Designing a Minibinder for a Phage Deaminase

The target was a CMP/dCMP-type deaminase domain-containing protein from a Caudoviricetes phage, possibly a single domain of it.

Target sequence: MNIDTTIVKNLKTLALSGGHPKVWVASALVHRNKIISYGTNQMKTHPYQHRYSKNDQCVYWHAETLAIYNADKKLNFDKFKKSVLYVVRVKYNGAGKNKFVSGLAKPCDGCMRCIKKYEIKSVIYTLDFEENVDENFGVMIL

Starting binder, 65 residues: DEETEDLKDRLADMLFEVAMAAKAEGGGSFFGFSIKTLVLKAISAQMDPKDAREALERVDRLLDS

Predicted complex (target, then binder):
């Protein structure tokens, strides 16, 4: 499994450009090493997100579900089986050299229901930043 | 093409640096708009070497203040 770190870097930038004051998550569906679609967490609700969420109070767009929603307009269902979902989170780490760092972006149960419904091949997600440790990623093979 | 991939990676680094600086300072609308436009173009995988070089130069000017 090759992880495209340029995609990760661009998704971190996209996450930070979002409107949420504290939560910065971006996701992209990748097919044949090309980004097909992307999504960011929103302070906006949508029935599509509600479909996969079991908590009526948590119906705001998640980055993963928005990325899949946008991809569904472009890809045949069979191609999702050959696709990789990237999920990237950035968090504030405090004052100093490393102010903004990777945060844990493992998909929640609701987003996992959506991911499994589309039979997405694998998920790559950021892990929490660790000082003096090279960046590594979570990988789910589904 | 190795040159194109290197330019895209350098652009990704620069865009993230600018985004971090803008977020830390409360972000002016000018920087936020420019960064989002450029990162969306970079994500599209439609950027050729000329566009990548121009984007790098634009980001460099923004960082110079």
């Amino acid at each position: 499994m090759n992880i495209d770190t340029t995609i990760v870097k661009n998704l971190k930038t996209l996450a930070l450009s979002g409107g949420h004051p504290k939560v910065w998550v971006a996701s992209a569906l990748v097919h044949r090493n090309k980004i097909i679609s992307y999504g960011t967490n929103q302070m906006k609700t949508h029935p599509y997100q509600h479909r996969y969420s079991k908590n009526d109070q948590c119906v705001y767009w998640h980055a993963e579900t928005l990325a899949i929603y946008n991809a569904d307009k472009k890809l045949n269902f069979d191609k999702f089986k050959k696709s990789v979902l990237y999920v990237v989170r950035v968090k504030y780490n405090g004052a100093g050299k490393n102010k903004f760092v990777s945060g844990l972006a493992k998909p929640c149960d609701g987003c996992m229901r959506c991911i499994k419904k589309y039979e997405i091949k694998s998920v790559i997600y950021t892990l929490d930043f660790e000082e003096n440790v090279d960046e590594n990623f979570g990988v789910m093979i589904l | 093409d190795e040159e194109t991939e290197d330019l895209k990676d350098r652009l990704a680094d620069m865009l993230f640096e600018v985004a971090m600086a803008a977020k830390a300072e409360g972000g002016g609308s000018f920087f936020g708009f420019s960064i989002k436009t450029l990162v969306l173009k970079a994500i599209s995988a439609q950027m050729d070497p000329k566009d990548a070089r121009e984007a790098l130069e634009r980001v460099d000017r923004l960082l110079d203040s």

The site centred on a target helix presenting Thr6, Lys9, Asn10, Thr13, Leu14 and Leu16. Strand residues Trp24 and Phe100 lay near its far end, with Ile35 and Tyr38 along one flank. The binder met this surface with its first two helices, and the starting design was the first running best. Nothing was measured in a lab: all structures and outcomes were computed.

Round 1 made D13E and A24F in the binder's first helix. Asp13 had formed a salt bridge with target Lys9, while Ala24 grazed target Lys99 and Phe100. The result was a large predicted loss, with no reliable binding pose. Glutamate kept the charge, so the bulky ring at 24 seemed the likelier cause.

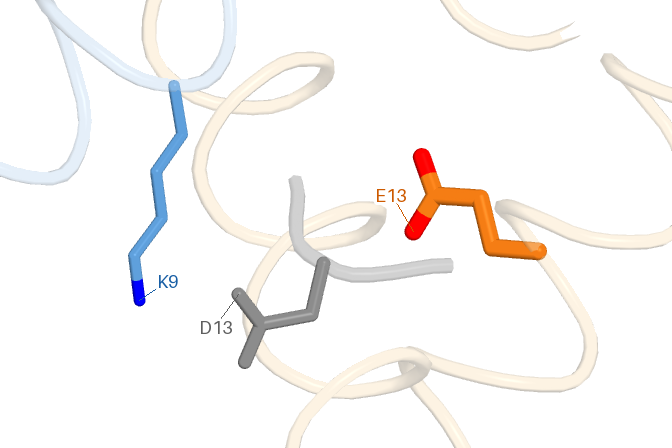
D13E near target Lys9, laid onto the earlier pose, with the old side chain gray, the new one orange and target residues blue. Here and below, any dashes link polar atoms that lie close in one sampled model; a bond that most other predictions lack is treated as absent in the text.

Round 2 combined A24W, A42H and Q46W. Binder Ala24 had brushed target Lys99 and Phe100, Ala42 had brushed target Asn10, and Gln46 had no lasting contact. The predicted effect was strongly negative, and the complex could not be modelled with confidence. Rings in place of alanines may have crowded the edge of the interface.

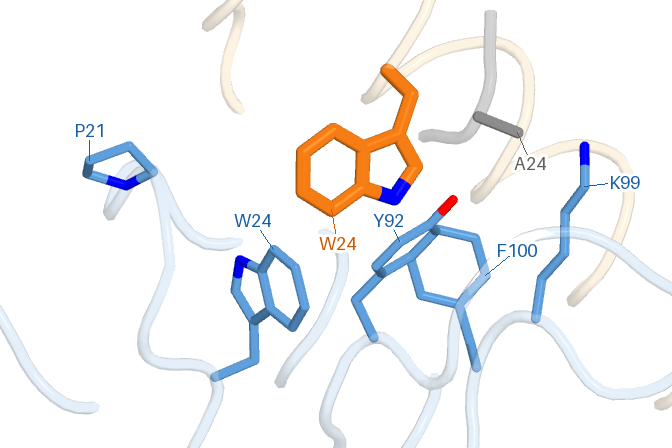
A24W on the earlier pose, near target Trp24, Lys99 and Phe100.

Round 3 paired D9E with M20Q. Binder Asp9 had hydrogen-bonded to target Thr6 and formed a salt bridge with Lys9, and binder Met20 had rested against target Phe100. A large predicted loss followed. With no dependable pose, the contacts could not explain why such modest changes cost so much.

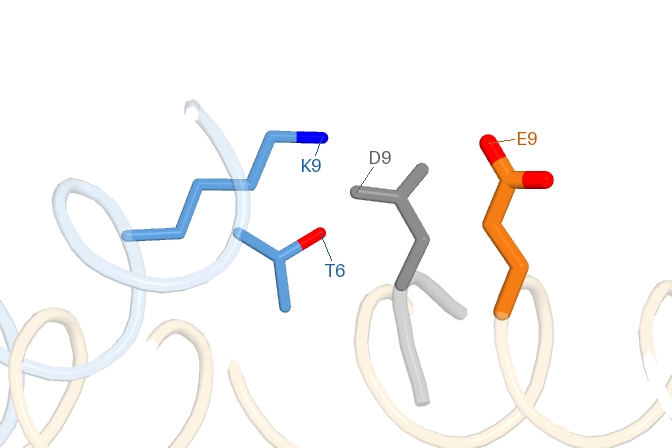
D9E on the earlier pose, beside target Thr6 and Lys9.

Round 4 tested A12S and K36E. Binder Ala12 had sat against target Lys9, and Lys36, in the second helix, had just reached target Ser17. The predicted effect was sharply negative, leaving the pose uncertain. Either a hydroxyl in a close-packed spot or the charge reversal could have been responsible.

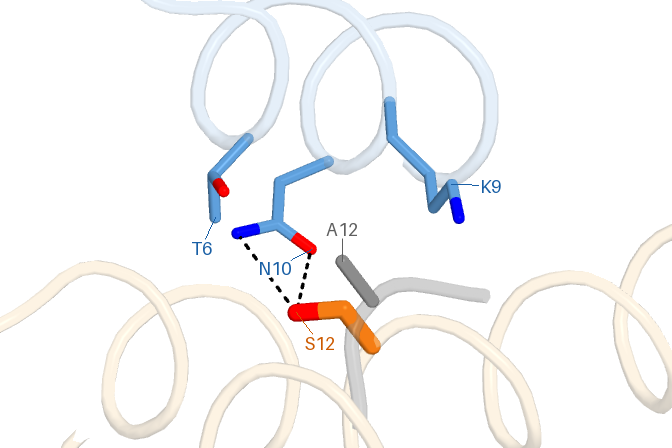
A12S among target Thr6, Lys9 and Asn10.

Round 5 brought M20F, I43G and A45D. Binder Met20 had touched target Phe100, Ile43 had packed against target Asn10, Leu14 and Ile35, and Ala45 had no steady partner. The outcome was a predicted loss. Phe20 added contacts with target Lys97 and Lys99, and Asp45 formed a salt bridge with target Lys34, but Gly43 only skimmed Ile35 and Tyr38. Losing the hydrophobic side chain at 43 probably outweighed the additions.

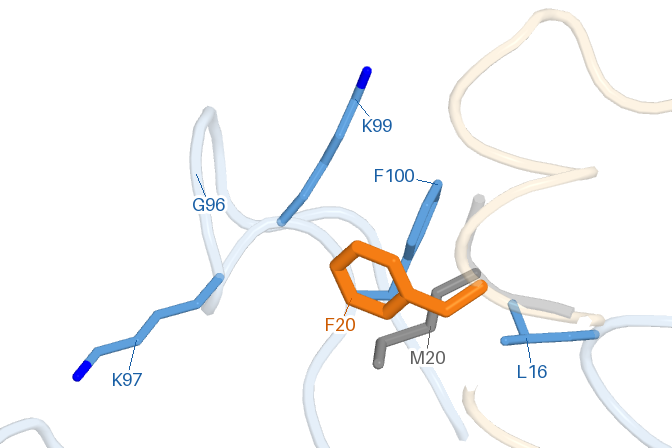
M20F with target Leu16, Lys97, Lys99 and Phe100.

Round 6 made A12T, K23M and L40V. Binder Ala12 had touched target Lys9, and Leu40 had touched target Tyr38. Binder Lys23 had lain against target Leu16, Trp24 and Phe100 while hydrogen-bonding to the Leu16 backbone. This gave a large predicted loss and no trustworthy pose. Methionine cannot donate that hydrogen bond, and threonine and valine suit helices less well, so each mutation may have contributed.

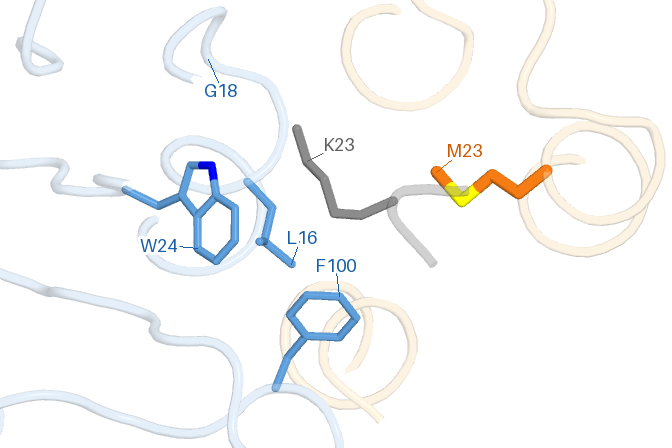
K23M on the earlier pose, among target Leu16, Gly18, Trp24 and Phe100.

Round 7 tried M20R and A24V. Both binder positions had faced target Phe100, Met20 closely and Ala24 lightly. The predicted effect was heavily negative, with no settled pose. Arginine may have been repelled by nearby target Lys99, or branched valine may have fitted poorly.

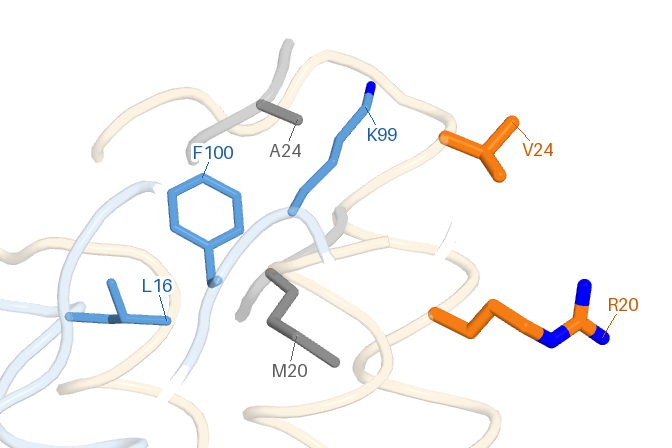
M20R and A24V on the earlier pose, near target Leu16, Lys99 and Phe100.

Round 8 combined A19I, M20F and A24R. Binder Ala19 had packed against target Leu16, while Met20 and Ala24 bordered target Phe100. There was a large predicted loss, and no convincing complex emerged. Enlarging neighbouring side chains together plausibly kept the helix from seating.

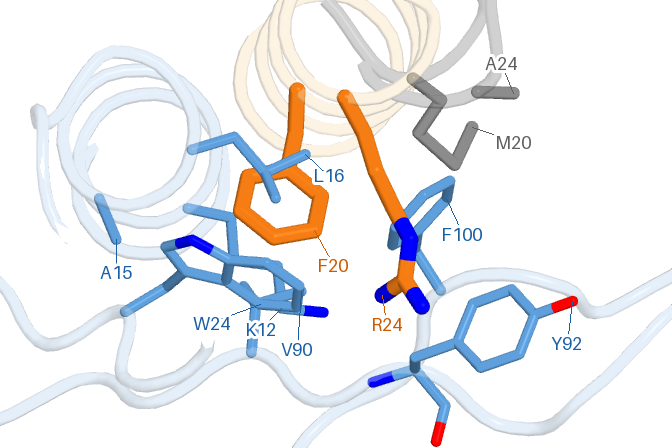
M20F and A24R on the earlier pose, near target Leu16, Trp24 and Phe100.

Round 9 paired E5R with I43M. Binder Glu5 had made no steady contact, while Ile43 had lain on target Asn10, Leu14 and Ile35. The pair brought a predicted gain and became the running best. Met43 kept those partners and also reached target Tyr38, whereas Arg5 remained unengaged. The longer, flexible side chain probably covered this hydrophobic patch better, although it was not tested alone.

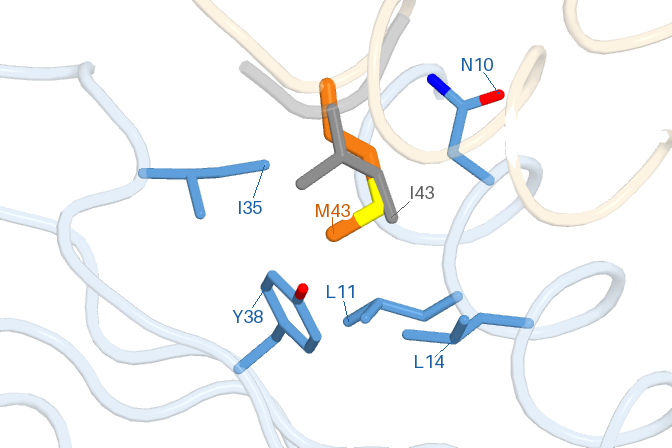
I43M among target Asn10, Leu14, Ile35 and Tyr38.

Round 10 added K23R, G32L and D60R. Binder Lys23 had touched target Leu16, Trp24 and Phe100 and bonded to the Leu16 backbone, while Gly32 and Asp60 had no stable partners. The predicted effect was positive, and all three were carried into the running best. Arg23 kept the old contacts and added hydrogen bonds to the backbone of target Gly18 and His20. Leu32 brushed target Leu16 and Ser17, Arg60 stayed clear, and binder Ala19 now also met target Thr13. Arginine's several donors suit the exposed carbonyls where a helix ends, making it a likely contributor, though leucine may also have steadied the binder's second helix.

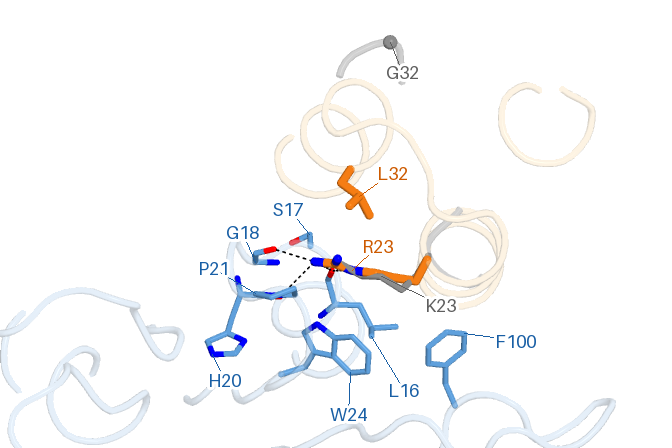
K23R and G32L near target Leu16, Ser17, Gly18, His20, Trp24 and Phe100.

Round 11 tested D9E and M20E. Binder Asp9 had bonded to target Thr6 and Lys9, and Met20 had leaned on target Phe100. The predicted effect was about neutral, so neither was kept. Glu9 only grazed Thr6, Glu20 still packed against Phe100, and binder Phe16 picked up target Lys9. The similar pair in round 3 had fared far worse, so the updated binder may have been more tolerant, or glutamate may have suited the nearby lysines better than glutamine.

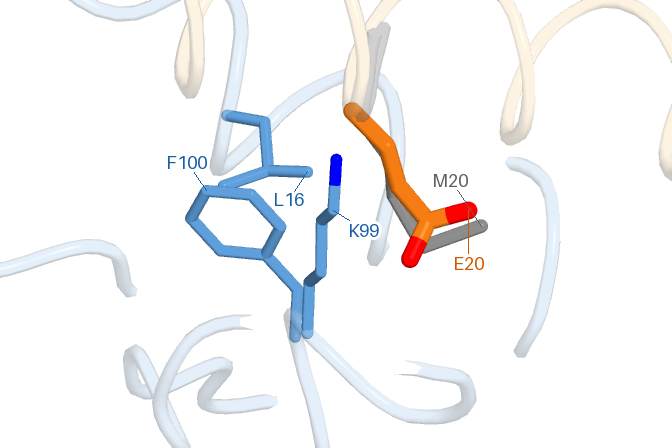
M20E beside target Leu16, Lys99 and Phe100.

Round 12 made A19H and A42S. Binder Ala19 had nestled against target Thr13 and Leu16, and Ala42 had skimmed target Asn10. A predicted loss resulted. Ser42 behaved much like alanine, and His19 added target Ser17, but binder Phe16 lost its packing on target Lys12 and Leu16 and its backbone hydrogen bond to Thr13. The larger residue at 19 probably displaced its neighbour one helical turn away.

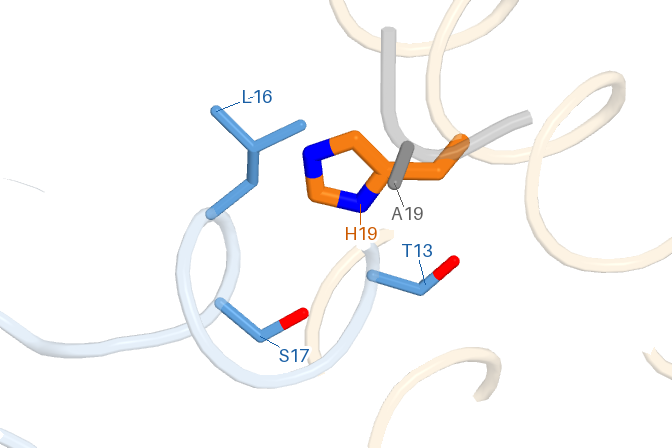
A19H against target Thr13, Leu16 and Ser17.

Round 13 introduced D9G and D13G. Both binder aspartates had formed salt bridges with target Lys9, and Asp9 had also bonded to Thr6. The prediction was essentially unchanged, and the running best stood. The glycines hardly touched the target, while binder Phe16 gained contact with Lys9. The salt bridges apparently added little, perhaps because water competes well for exposed charges.

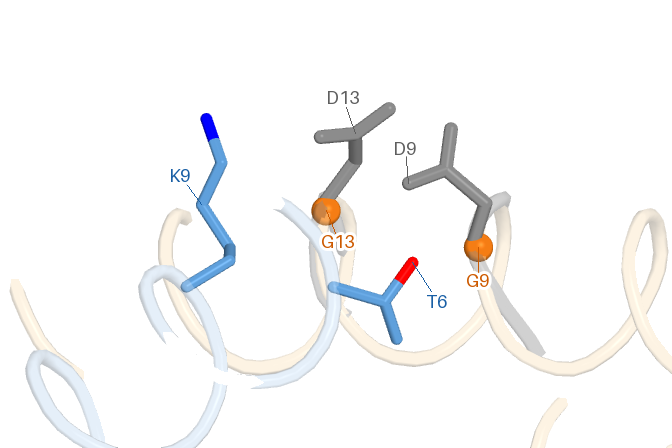
D9G and D13G opposite target Thr6 and Lys9.

Round 14 paired A12I with A19T. Binder Ala12 had touched target Lys9, and Ala19 had touched target Thr13 and Leu16. The predicted effect was strongly negative. Ile12 shifted to target Asn10, and Thr19 traded Thr13 for Ser17. Binder Lys36 gained a hydrogen bond to target Thr40, but the bonds from binder Asp9 to Thr6 and Phe16 to Thr13 disappeared. Branched side chains where alanines had fitted closely probably pushed the helix out of position.

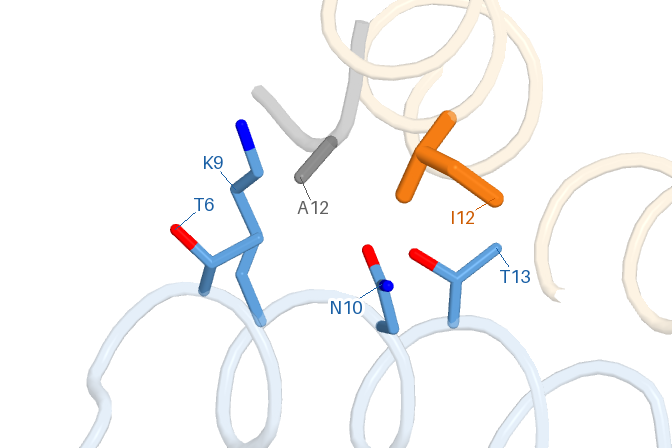
A12I among target Thr6, Lys9, Asn10 and Thr13.

Round 15 tried D13E and A45D. Binder Asp13 had paired with target Lys9, and Ala45 now lightly touched target Lys34. There was little predicted change, and neither was retained. Asp45 packed against Lys34, while both salt bridges to Lys9 were lost. This again suggested that those bridges were dispensable.

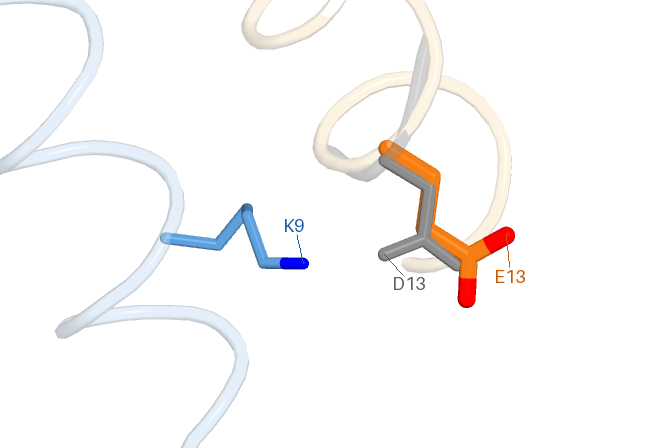
D13E beside target Lys9.

Round 16 combined D13E with L15E. Binder Asp13 had bridged to target Lys9, and Leu15 had only brushed target Asn10 and Thr13. The outcome was a large predicted loss, without a credible pose. Since the same running best had tolerated D13E in round 15, suspicion fell on L15E. Its charge may have disturbed the binder's own hydrophobic packing.

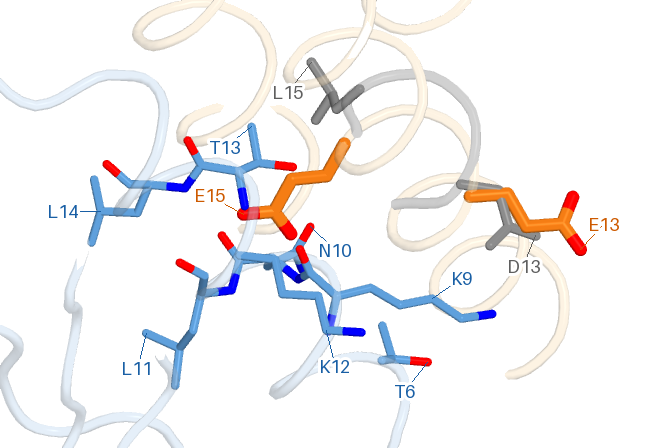
L15E and D13E on the earlier pose, near target Lys9, Asn10 and Thr13.

Round 17 made R23N and A42Q. Binder Arg23 had bonded to the backbone of target Leu16, Gly18 and His20 and packed against Leu16, Trp24 and Phe100, while Ala42 grazed target Asn10. The predicted effect was severely negative, and the pose became unreliable. Asparagine was probably too short to replace arginine, though the larger residue at 42 may have shared the blame.

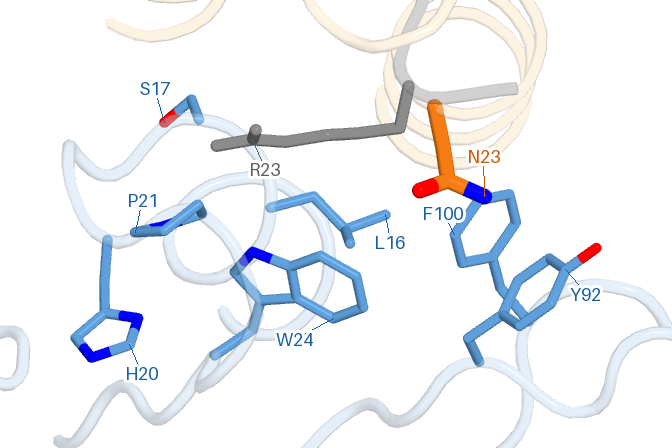
R23N on the earlier pose, near target Leu16, His20, Trp24 and Phe100.

The best design overall came from round 10 and carried E5R, K23R, G32L, I43M and D60R. It showed a large predicted gain over the start, with a confidently modelled interface.

Final sequence: DEETRDLKDRLADMLFEVAMAARAEGGGSFFLFSIKTLVLKAMSAQMDPKDAREALERVRRLLDS

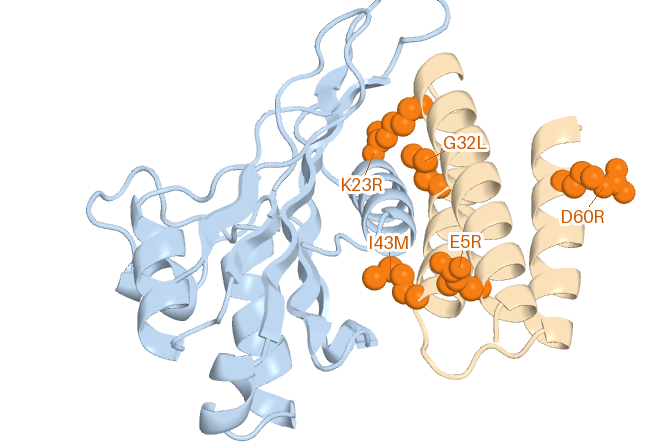
The final complex, with the target pale blue, the binder pale orange and side chains that differ from the start as orange spheres.

For this target, the predictions favored a long hydrogen-bond donor at binder position 23, with arginine reaching the target backbone at Leu16, Gly18 and His20 while lying against Trp24 and Phe100. They also favored a flexible hydrophobic residue at 43, with methionine covering target Leu14, Ile35 and Tyr38. Binder Phe16, Val39 and Leu40 supplied further packing, though their individual worth was not tested.

The predictions also favored keeping alanine at binder positions 12, 19, 24 and 42, and leucine at 15. Every variant that changed one of these lost ground, although always alongside other mutations. The acids at 9 and 13 looked optional, and position 20 accepted glutamate in the improved binder. The changes to avoid appeared to be added bulk at the close-fitting alanines, charge at 15, and loss of reach at 23 or 43.